# A helical minibinder for a ubiquinone biosynthesis O-methyltransferase

Target, the ubiquinone biosynthesis O-methyltransferase from Mycobacteriales: MLEDLGVGAGWNCLEVGAGVGSLVEWMAGRGASVLAVDIDTRFIEPLASDRVEIRRVDIRSDDLPASQFDLVHARLVLEHLAERRQIVRRLVDTLRPGGWLMIEDYDWSSFGFDGTNPQLDRAAEAIIAFMQQAGYDPGYGRRVFDDLTAAGLTDIRGDGRARIIDSHSPGFDFYRLTFESIRDAVVQAGLLAADDADAASAGLRTDVRLFTPMMVAAIGRRESR

Starting minibinder, 63 residues: MTEEEREEIKEELQEAYEMSMHLIEIPDPGTDDEELKEEFDDALDLLEELLDKYLEELEEDDE

The two are predicted to dock like this:
Amino acid sequence: MLEDLGVGAGWNCLEVGAGVGSLVEWMAGRGASVLAVDIDTRFIEPLASDRVEIRRVDIRSDDLPASQFDLVHARLVLEHLAERRQIVRRLVDTLRPGGWLMIEDYDWSSFGFDGTNPQLDRAAEAIIAFMQQAGYDPGYGRRVFDDLTAAGLTDIRGDGRARIIDSHSPGFDFYRLTFESIRDAVVQAGLLAADDADAASAGLRTDVRLFTPMMVAAIGRRESR
Amino acid sequence: MTEEEREEIKEELQEAYEMSMHLIEIPDPGTDDEELKEEFDDALDLLEELLDKYLEELEEDDE
């Protein structure tokens, strides 16, 4: 998607919520100048270079440069921010005319197990409900296109990717440990009975298949004139 | 192991780590509650250690 746009030397790029910084490295490696912003910069500070400036910014409220970027990218940021529609409009304002905004966020409708363990199914449903109670939009990857349209962007398009993994896949331990980290909060929220949480933990130690949420990439262009 | 297989494993590990980060933030997104803040930091450290461990193991399998 981004390669087709010609990202490279002479481009000014903004990375919002840079997280582990993988796109920052890609953009800088192609010769772009990158401003990487996050409220917590600990993980991206090592990426600072002649091409990469790191800045601690709360995108909900802090000022950002107006009309300066050829590309603005945010990955796994808007789904968990209640202000997401307003933030999309603020990010569009940072684009130069003809610049691109790309949002990557999950559509959790694909998330779940293979239906062989009812306790895992209940836990998956409880996680979605827990996200919703916290103000996350678990379907934002499906809805972000409307926000791009409402912000006046054109040439809107997207793609999506998901994995089907099992208990022996390299990434599976992350999903299991995530559940262990949040399960007590989910129970405290009244979304999952404690016994069901125990059963789900036991189920995650068996041979099961998991359908990950879909990572949706949505892109749109600010009008040139 | 082929180079393509190695890169696919790295991508899967990074995607799983990102999903984990996305969810562990729910209970404690910058709270003033010291107990919840410590629980979040502990979970974050564990996930980072796990990612580093698997990425190192992937390099060690390289001939």
């Amino acid at each position: 998607m981004l390669e087709d746009l010609g990202v490279g030397a002479g481009w000014n790029c903004l990375e919002v919520g840079a997280g582990v910084g993988s796109l920052v490295e890609w953009m800088a490696g192609r010769g772009a100048s990158v401003l990487a912003v996050d409220i917590d910069t600990r993980f991206i500070e090592p990426l600072a270079s002649d091409r990469v400036e790191i800045r601690r910014v709360d995108i909900r409220s802090d000022d950002l440069p107006a009309s300066q970027f050829d590309l603005v990218h945010a990955r796994l940021v808007l789904e968990h921010l209640a202000e997401r529609r307003q933030i999309v409009r603020r990010l569009v304002d940072t684009l130069r005319p003809g610049g691109w905004l790309m949002i990557e966020d999950y559509d959790w409708s694909s998330f779940g197990f293979d239906g062989t363990n009812p306790q895992l199914d209940r836990a998956a449903e409880a996680i979605i409900a827990f996200m919703q109670q916290a103000g996350y939009d678990p379907g934002y990857g499906r809805r972000v296109f409307d926000d791009l349209t409402a912000a006046g962007l054109t040439d809107i398009r997207g793609d999506g990717r998901a994995r089907i993994i099992d208990s022996h896949s390299p990434g599976f331990d992350f999903y299991r440990l995530t559940f262990e980290s949040i399960r007590d909060a989910v129970v405290q929220a009244g979304l999952l009975a404690a016994d069901d949480a125990d059963a789900a933990s036991a189920g995650l130690r068996t041979d099961v298949r998991l359908f990950t949420p879909m990572m949706v990439a949505a892109i749109g262009r600010r009008e040139s004139r | 192991m082929t180079e393509e297989e190695r890169e696919e494993i790295k991508e899967e590990l990074q995607e799983a780590y990102e999903m984990s980060m996305h969810l562990i933030e729910i209970p404690d997104p910058g709270t003033d509650d010291e107990e919840l803040k410590e629980e979040f930091d502990d979970a974050l450290d564990l996930l980072e250690e796990l990612l580093d461990k698997y990425l190192e193991e992937l390099e060690e399998d390289d001939e």

The target site combined a largely nonpolar surface, including Tyr106, Trp108, Phe130, Met131 and Phe174, with basic residues Arg75, Arg161 and Arg163. The binder's first helix ran along this site, while its second lay beside target Asp173, Phe174 and Leu177.

All structures and binding effects here were computed, not measured. Each variant added binder mutations to the running best, initially the starting design.

## The basic residues and the Phe174 surface

The predicted verdict on E12K was much weaker binding. Binder Glu12 had rested against target Arg163 and Pro170 and hydrogen-bonded to the Gly171 backbone. With lysine, the binder could not be placed reliably, perhaps because a positive charge was unwelcome beside the arginine.

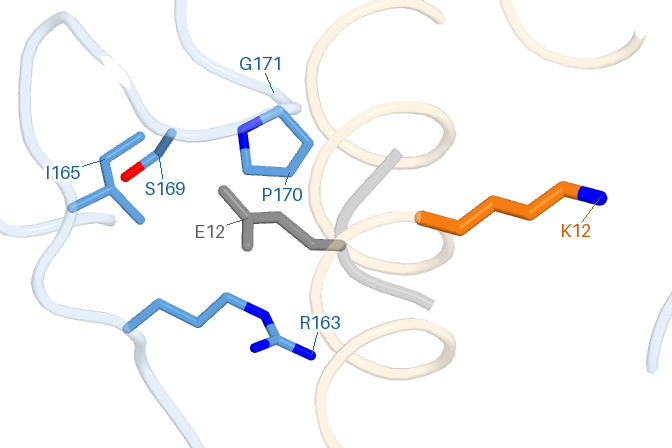
E12K overlaid on the earlier pose near target Arg163, Pro170 and Gly171, with the old side chain gray, the new one orange and target residues blue. Throughout, dashed lines are the polar contacts of just the one model drawn; the discussion ignores those that don't recur across predictions.

For L50I, predicted affinity fell relative to the running best. Binder Leu50 had touched target Asp173 and Phe174, whereas isoleucine reached only Phe174. Branching closer to the backbone probably made a poorer fit.

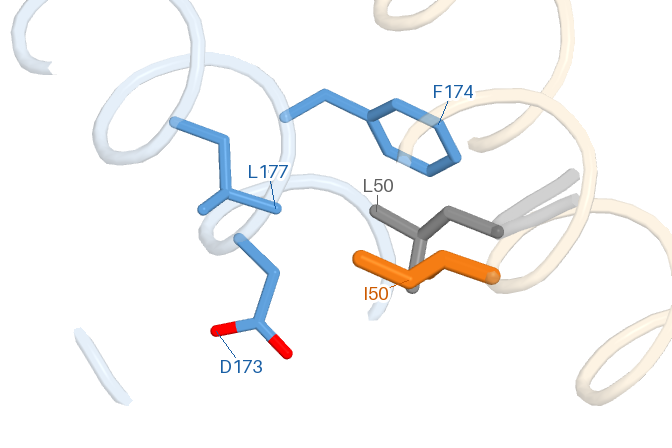
L50I beside target Asp173, Phe174 and Leu177.

The E18R/L51V variant's modelled engagement faded sharply. Binder Glu18 had formed a salt bridge with target Arg75, and arginine put like charges together instead. Binder Val51 still met target Phe174, but contacts with target Val20, Phe130 and Gly171 were lost elsewhere. Repulsion was a plausible cause, though neither mutation was tested alone.

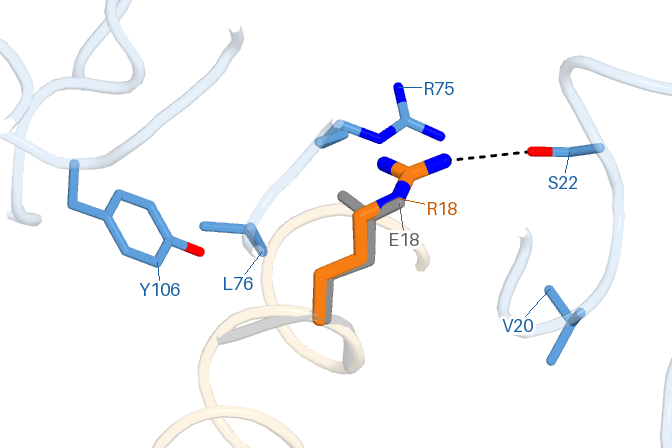
E18R near target Val20, Arg75 and Leu76.

Versus the running best, E12L/E18G was predicted to bind far worse. It removed the binder glutamates beside target Arg163 and Arg75, and no dependable bound arrangement emerged. Lost charge pairing and glycine's tendency to loosen helices may both have contributed.

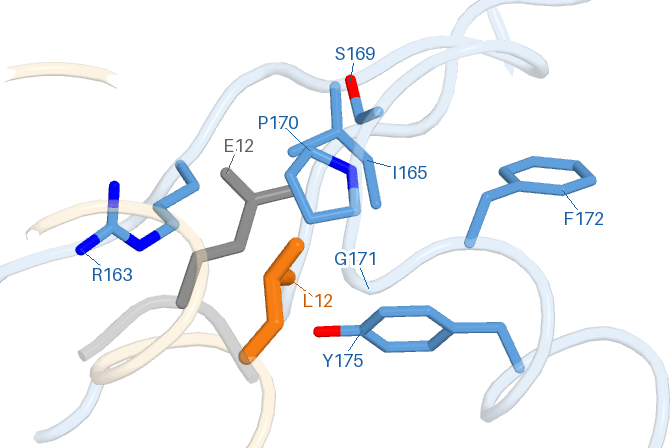
E12L superimposed on the earlier pose near target Arg163, Pro170 and Gly171.

The L50E mutation compromised predicted affinity. Glutamate kept leucine's target neighbours and added Leu177, but brought a negative charge close to target Asp173. Together with L50I, this suggested a position suited to leucine's shape and neutrality.

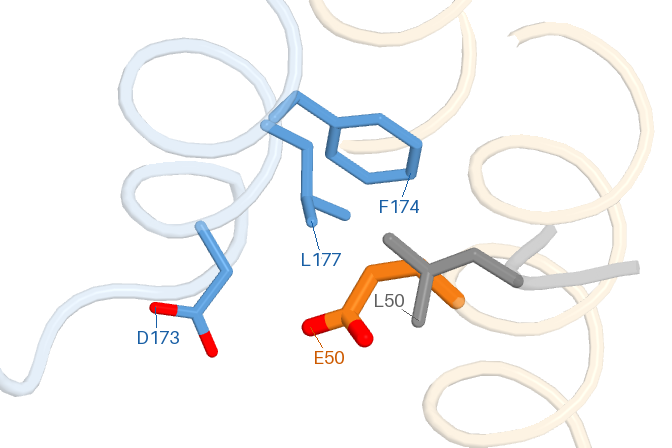
L50E next to target Asp173, Phe174 and Leu177.

## The Tyr106 pocket and its surroundings

For E18Y/M19W, the computed verdict was a large loss of binding. Binder Glu18 had paired with target Arg75, while binder Met19 had nestled among target Tyr106, Trp108 and Tyr175. The variant's placement was uncertain, so the missing charge and crowding by tryptophan remained only possible explanations.

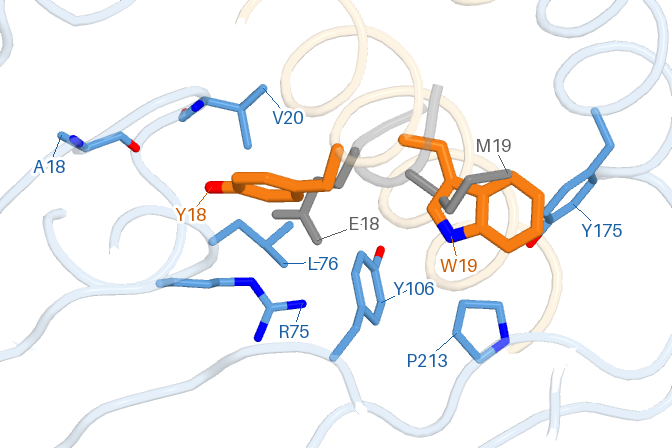
E18Y/M19W laid over the earlier pose near target Arg75, Tyr106 and Tyr175.

With E11D, expected affinity stayed about level, and the mutation was not kept. Either acid only grazed target Arg163, so shortening the side chain apparently cost little.

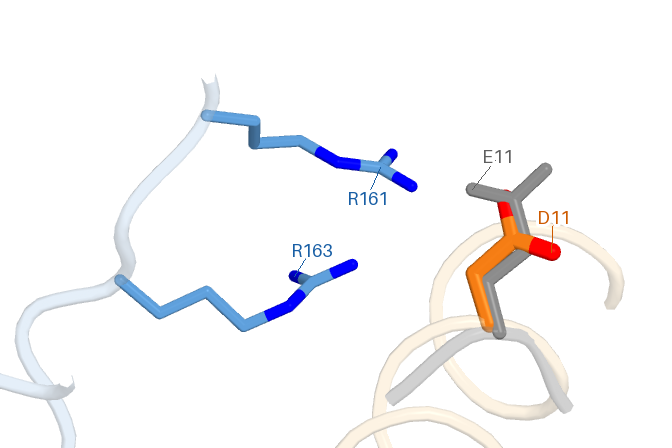
E11D near target Arg161 and Arg163.

The M19V/L46R variant's predicted engagement intensified, and it became the running best. Binder Val19 preserved methionine's aromatic neighbours and the backbone hydrogen bond to target Tyr106, while adding target Pro213. Binder Arg46 lay against target Leu177, as leucine had. Compact valine may have seated the helix more snugly, but the gain belonged to the pair.

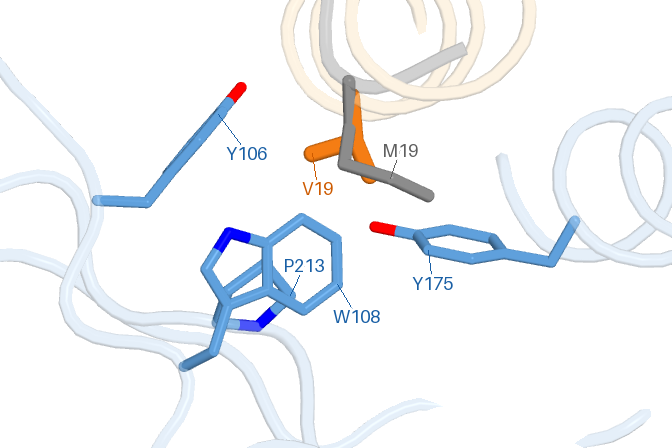
M19V among target Tyr106, Trp108, Tyr175 and Pro213.

## The helices around Met131 and Ile182

Compared with the running best, L23I/L50Y bound far worse in the prediction. Binder Ile23 retained leucine's contacts with target Trp108, Met131 and Thr178 and added Ile182. Binder Tyr50, however, found no stable partner where leucine had by then met target Asp173, Phe174 and Leu177. That loss fitted the earlier sensitivity of position 50, without clearing L23I.

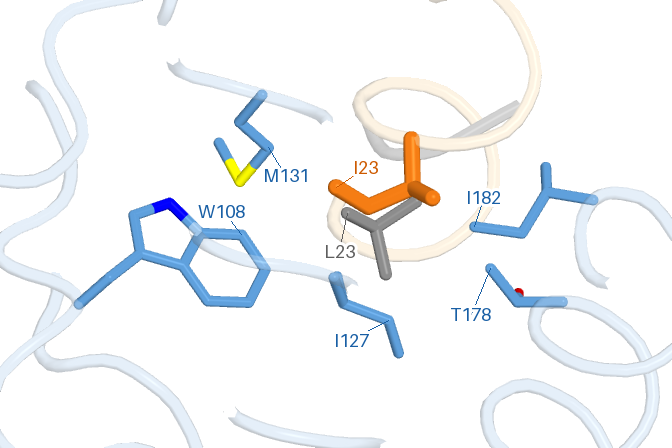
L23I among target Trp108, Met131, Thr178 and Ile182.

The P27F mutation boosted predicted affinity and was carried forward. Binder Pro27 had touched target Phe130 and Ala185; phenylalanine also reached target Ile127, Ile182 and Val186. The ring probably filled this hydrophobic patch more completely, and removing proline may have eased the helix.

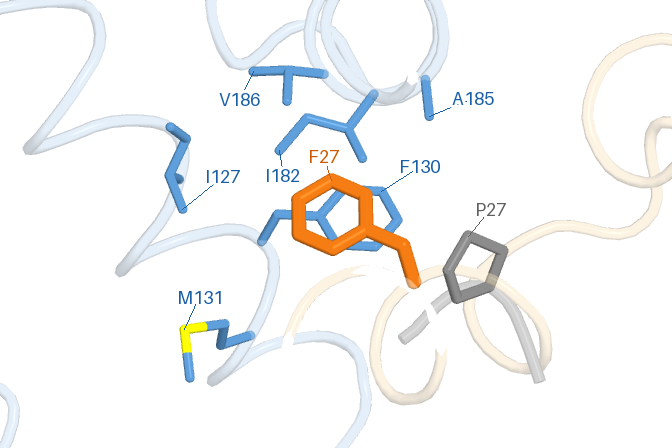
P27F among target Ile127, Phe130, Ile182, Ala185 and Val186.

## Around Gly171 and Phe174

The modelled verdict on L13A/A16L was much poorer binding. Binder Ala13 gave up leucine's contact with target Pro170, while binder Leu16 traded target Tyr175 for Ile165. Nearby, binder Glu12 lost its hydrogen bond to target Gly171. Extra bulk at position 16 may have displaced the helix, though the two effects were not separated.

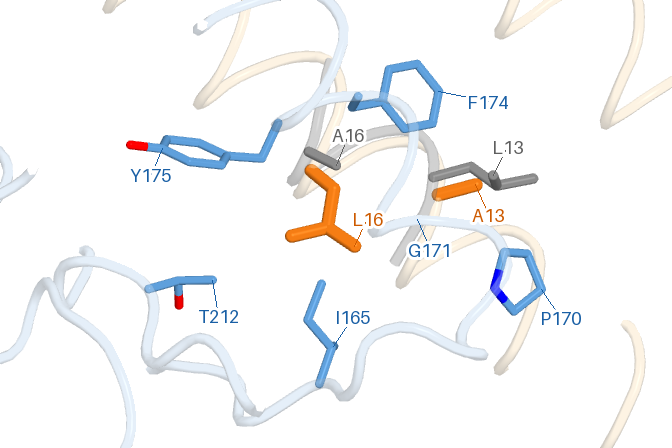
L13A/A16L near target Ile165, Pro170, Gly171 and Phe174.

For Y17H, computed affinity held roughly level, and tyrosine stayed. Both rings leaned on target Val20 and Phe174, suggesting that the smaller one sufficed.

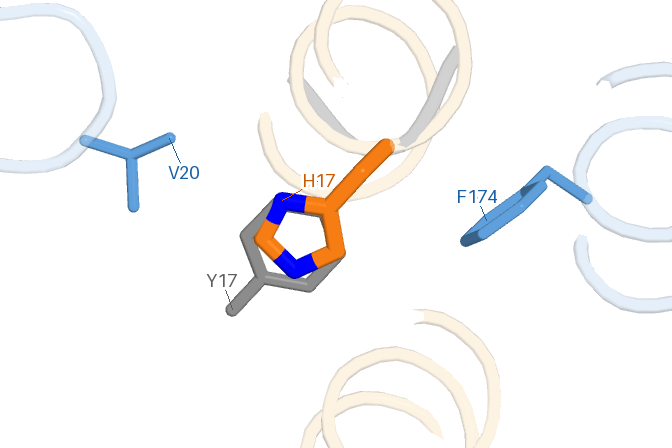
Y17H beside target Val20 and Phe174.

## The Tyr136 and Pro170 loops and the surface between them

The I26V/P29N variant's predicted engagement strengthened, making it the running best. Binder Val26 kept isoleucine's contacts with target Met131 and Tyr136. Binder Asn29 hydrogen-bonded to that tyrosine, which proline had only brushed. The new bond was a plausible contributor, although no variant isolated it.

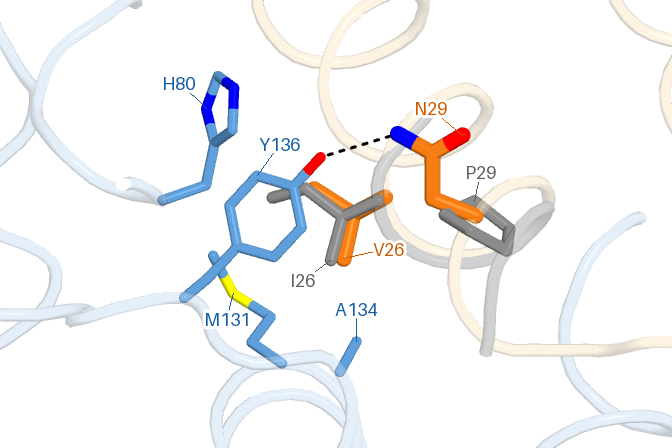
I26V/P29N near target Met131, Ala134 and Tyr136.

Against the running best, L13P/L23Y was expected to bind far worse. Binder Leu13 had rested on target Pro170, and binder Leu23 among target Trp108, Ile127, Met131 and Thr178. No trustworthy complex emerged. Proline could have disrupted the helix, and tyrosine could have overfilled the pocket.

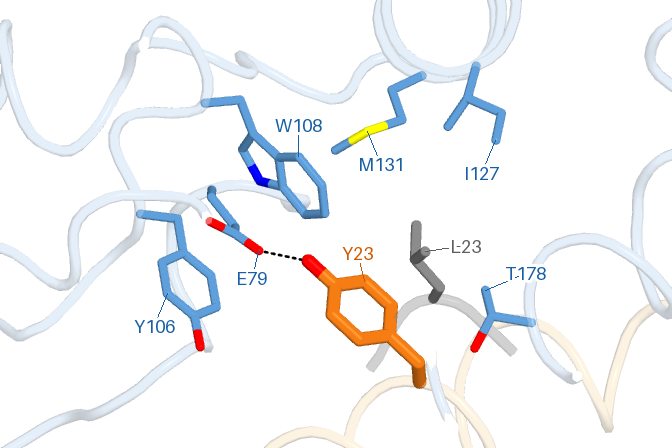
L23Y placed on the earlier pose among target Trp108, Ile127, Met131 and Thr178.

The L13Y/D33Q mutations left predicted affinity about unchanged and were not kept. Binder Tyr13 retained target Pro170 and added Phe174, while binder Gln33 lost aspartate's hydrogen bond to target Gln188. The changes may have cancelled, or each mattered little.

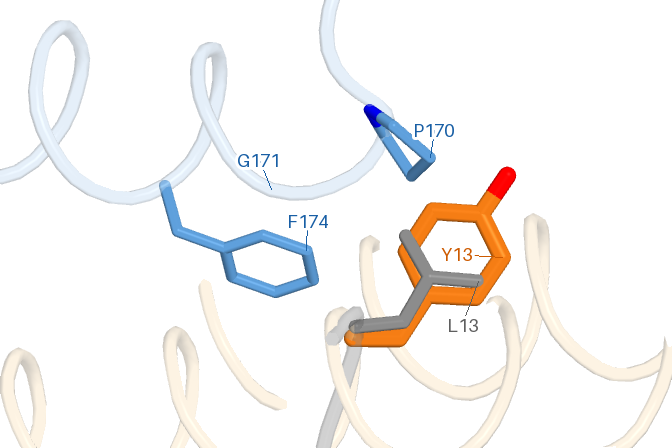
L13Y beside target Pro170, Gly171 and Phe174.

## The Arg163 strand and the outer contacts

The predicted verdict on E8D/L36S was steady binding, and the running best stood. Binder Asp8 preserved glutamate's salt bridge with target Arg163, while binder Ser36 lost leucine's contact with target Ala185. That contact appeared dispensable in this pairing.

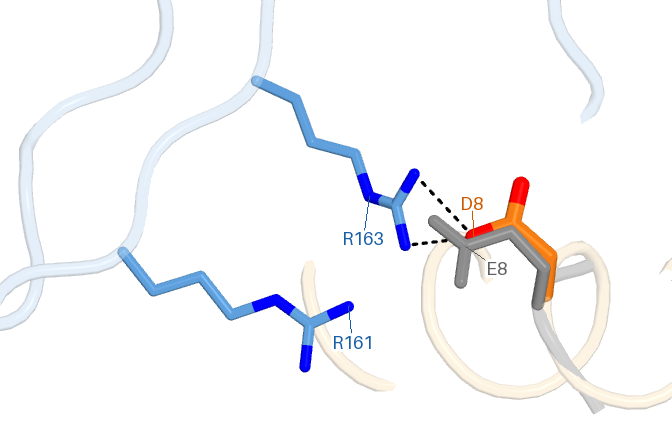
E8D near target Arg161 and Arg163.

For E8D/G30N, modelled affinity stayed about level, and neither mutation was adopted. The salt bridge again survived, and binder Asn30 settled against target Phe130 and Ala134, which glycine had scarcely reached. Lost contacts with target Val20, Ile127 and Met131 may have offset this.

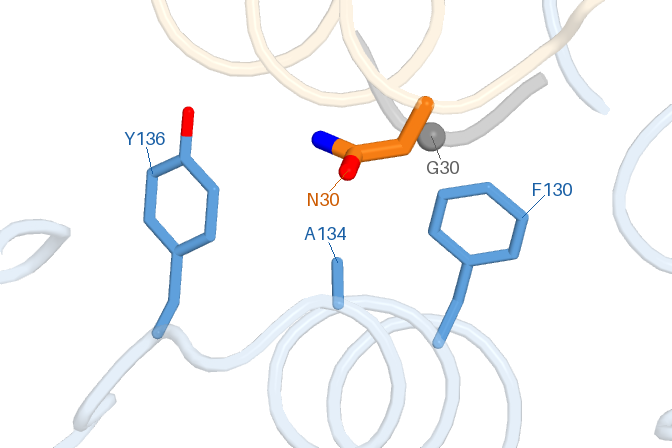
G30N near target Phe130, Ala134 and Tyr136.

The E15Y/Y54H variant's predicted engagement remained about the same, leaving the running best in place. Binder Tyr15 exchanged salt bridges with target Arg161 and Arg163 for hydrogen bonds to the target backbone at Arg161, Pro213 and Met215, possibly an even trade. Binder His54 kept tyrosine's hydrogen bond to target Asp173 and contact with Phe174.

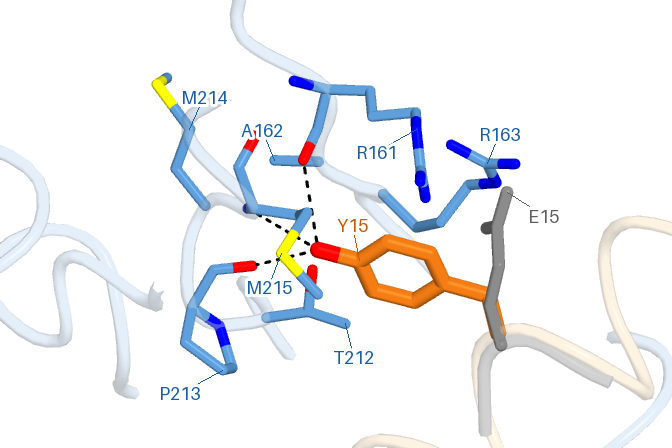
E15Y among target Arg161, Arg163, Pro213 and Met215.

## The whole interface

The overall best carried M19V/I26V/P27F/P29N/L46R and was predicted to bind far better than the start, with a confidently modelled interface.

Final sequence: MTEEEREEIKEELQEAYEVSMHLIEVFDNGTDDEELKEEFDDALDRLEELLDKYLEELEEDDE

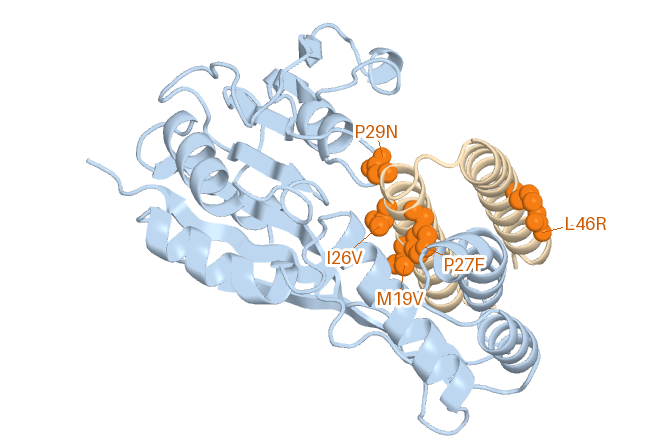
The final complex, with the target pale blue, the binder pale orange and side chains changed from the start as orange spheres.

The predictions favored a first helix with nonpolar side chains sized to their pockets: small alanine at binder position 16, compact valine at 19 and 26, leucine at 23 and phenylalanine at 27. Only the last was shown to help as a single mutation. Around this core, they favored acids at binder positions 8, 12 and 18 facing target arginines, a hydrogen-bonding residue at 29 for target Tyr136, and leucine at 50 beside target Phe174. Binder Ser20 and His22 supplied further hydrogen bonds but were never varied, while positions 11 and 17 tolerated similar side chains.

The predictions disfavored like charges near target Arg75, Arg163 or Asp173, and every tested replacement of binder Leu50. On the evidence of paired mutations, they also argued against extra bulk at binder positions 16, 19 and 23, and against helix breakers at 13 and 18.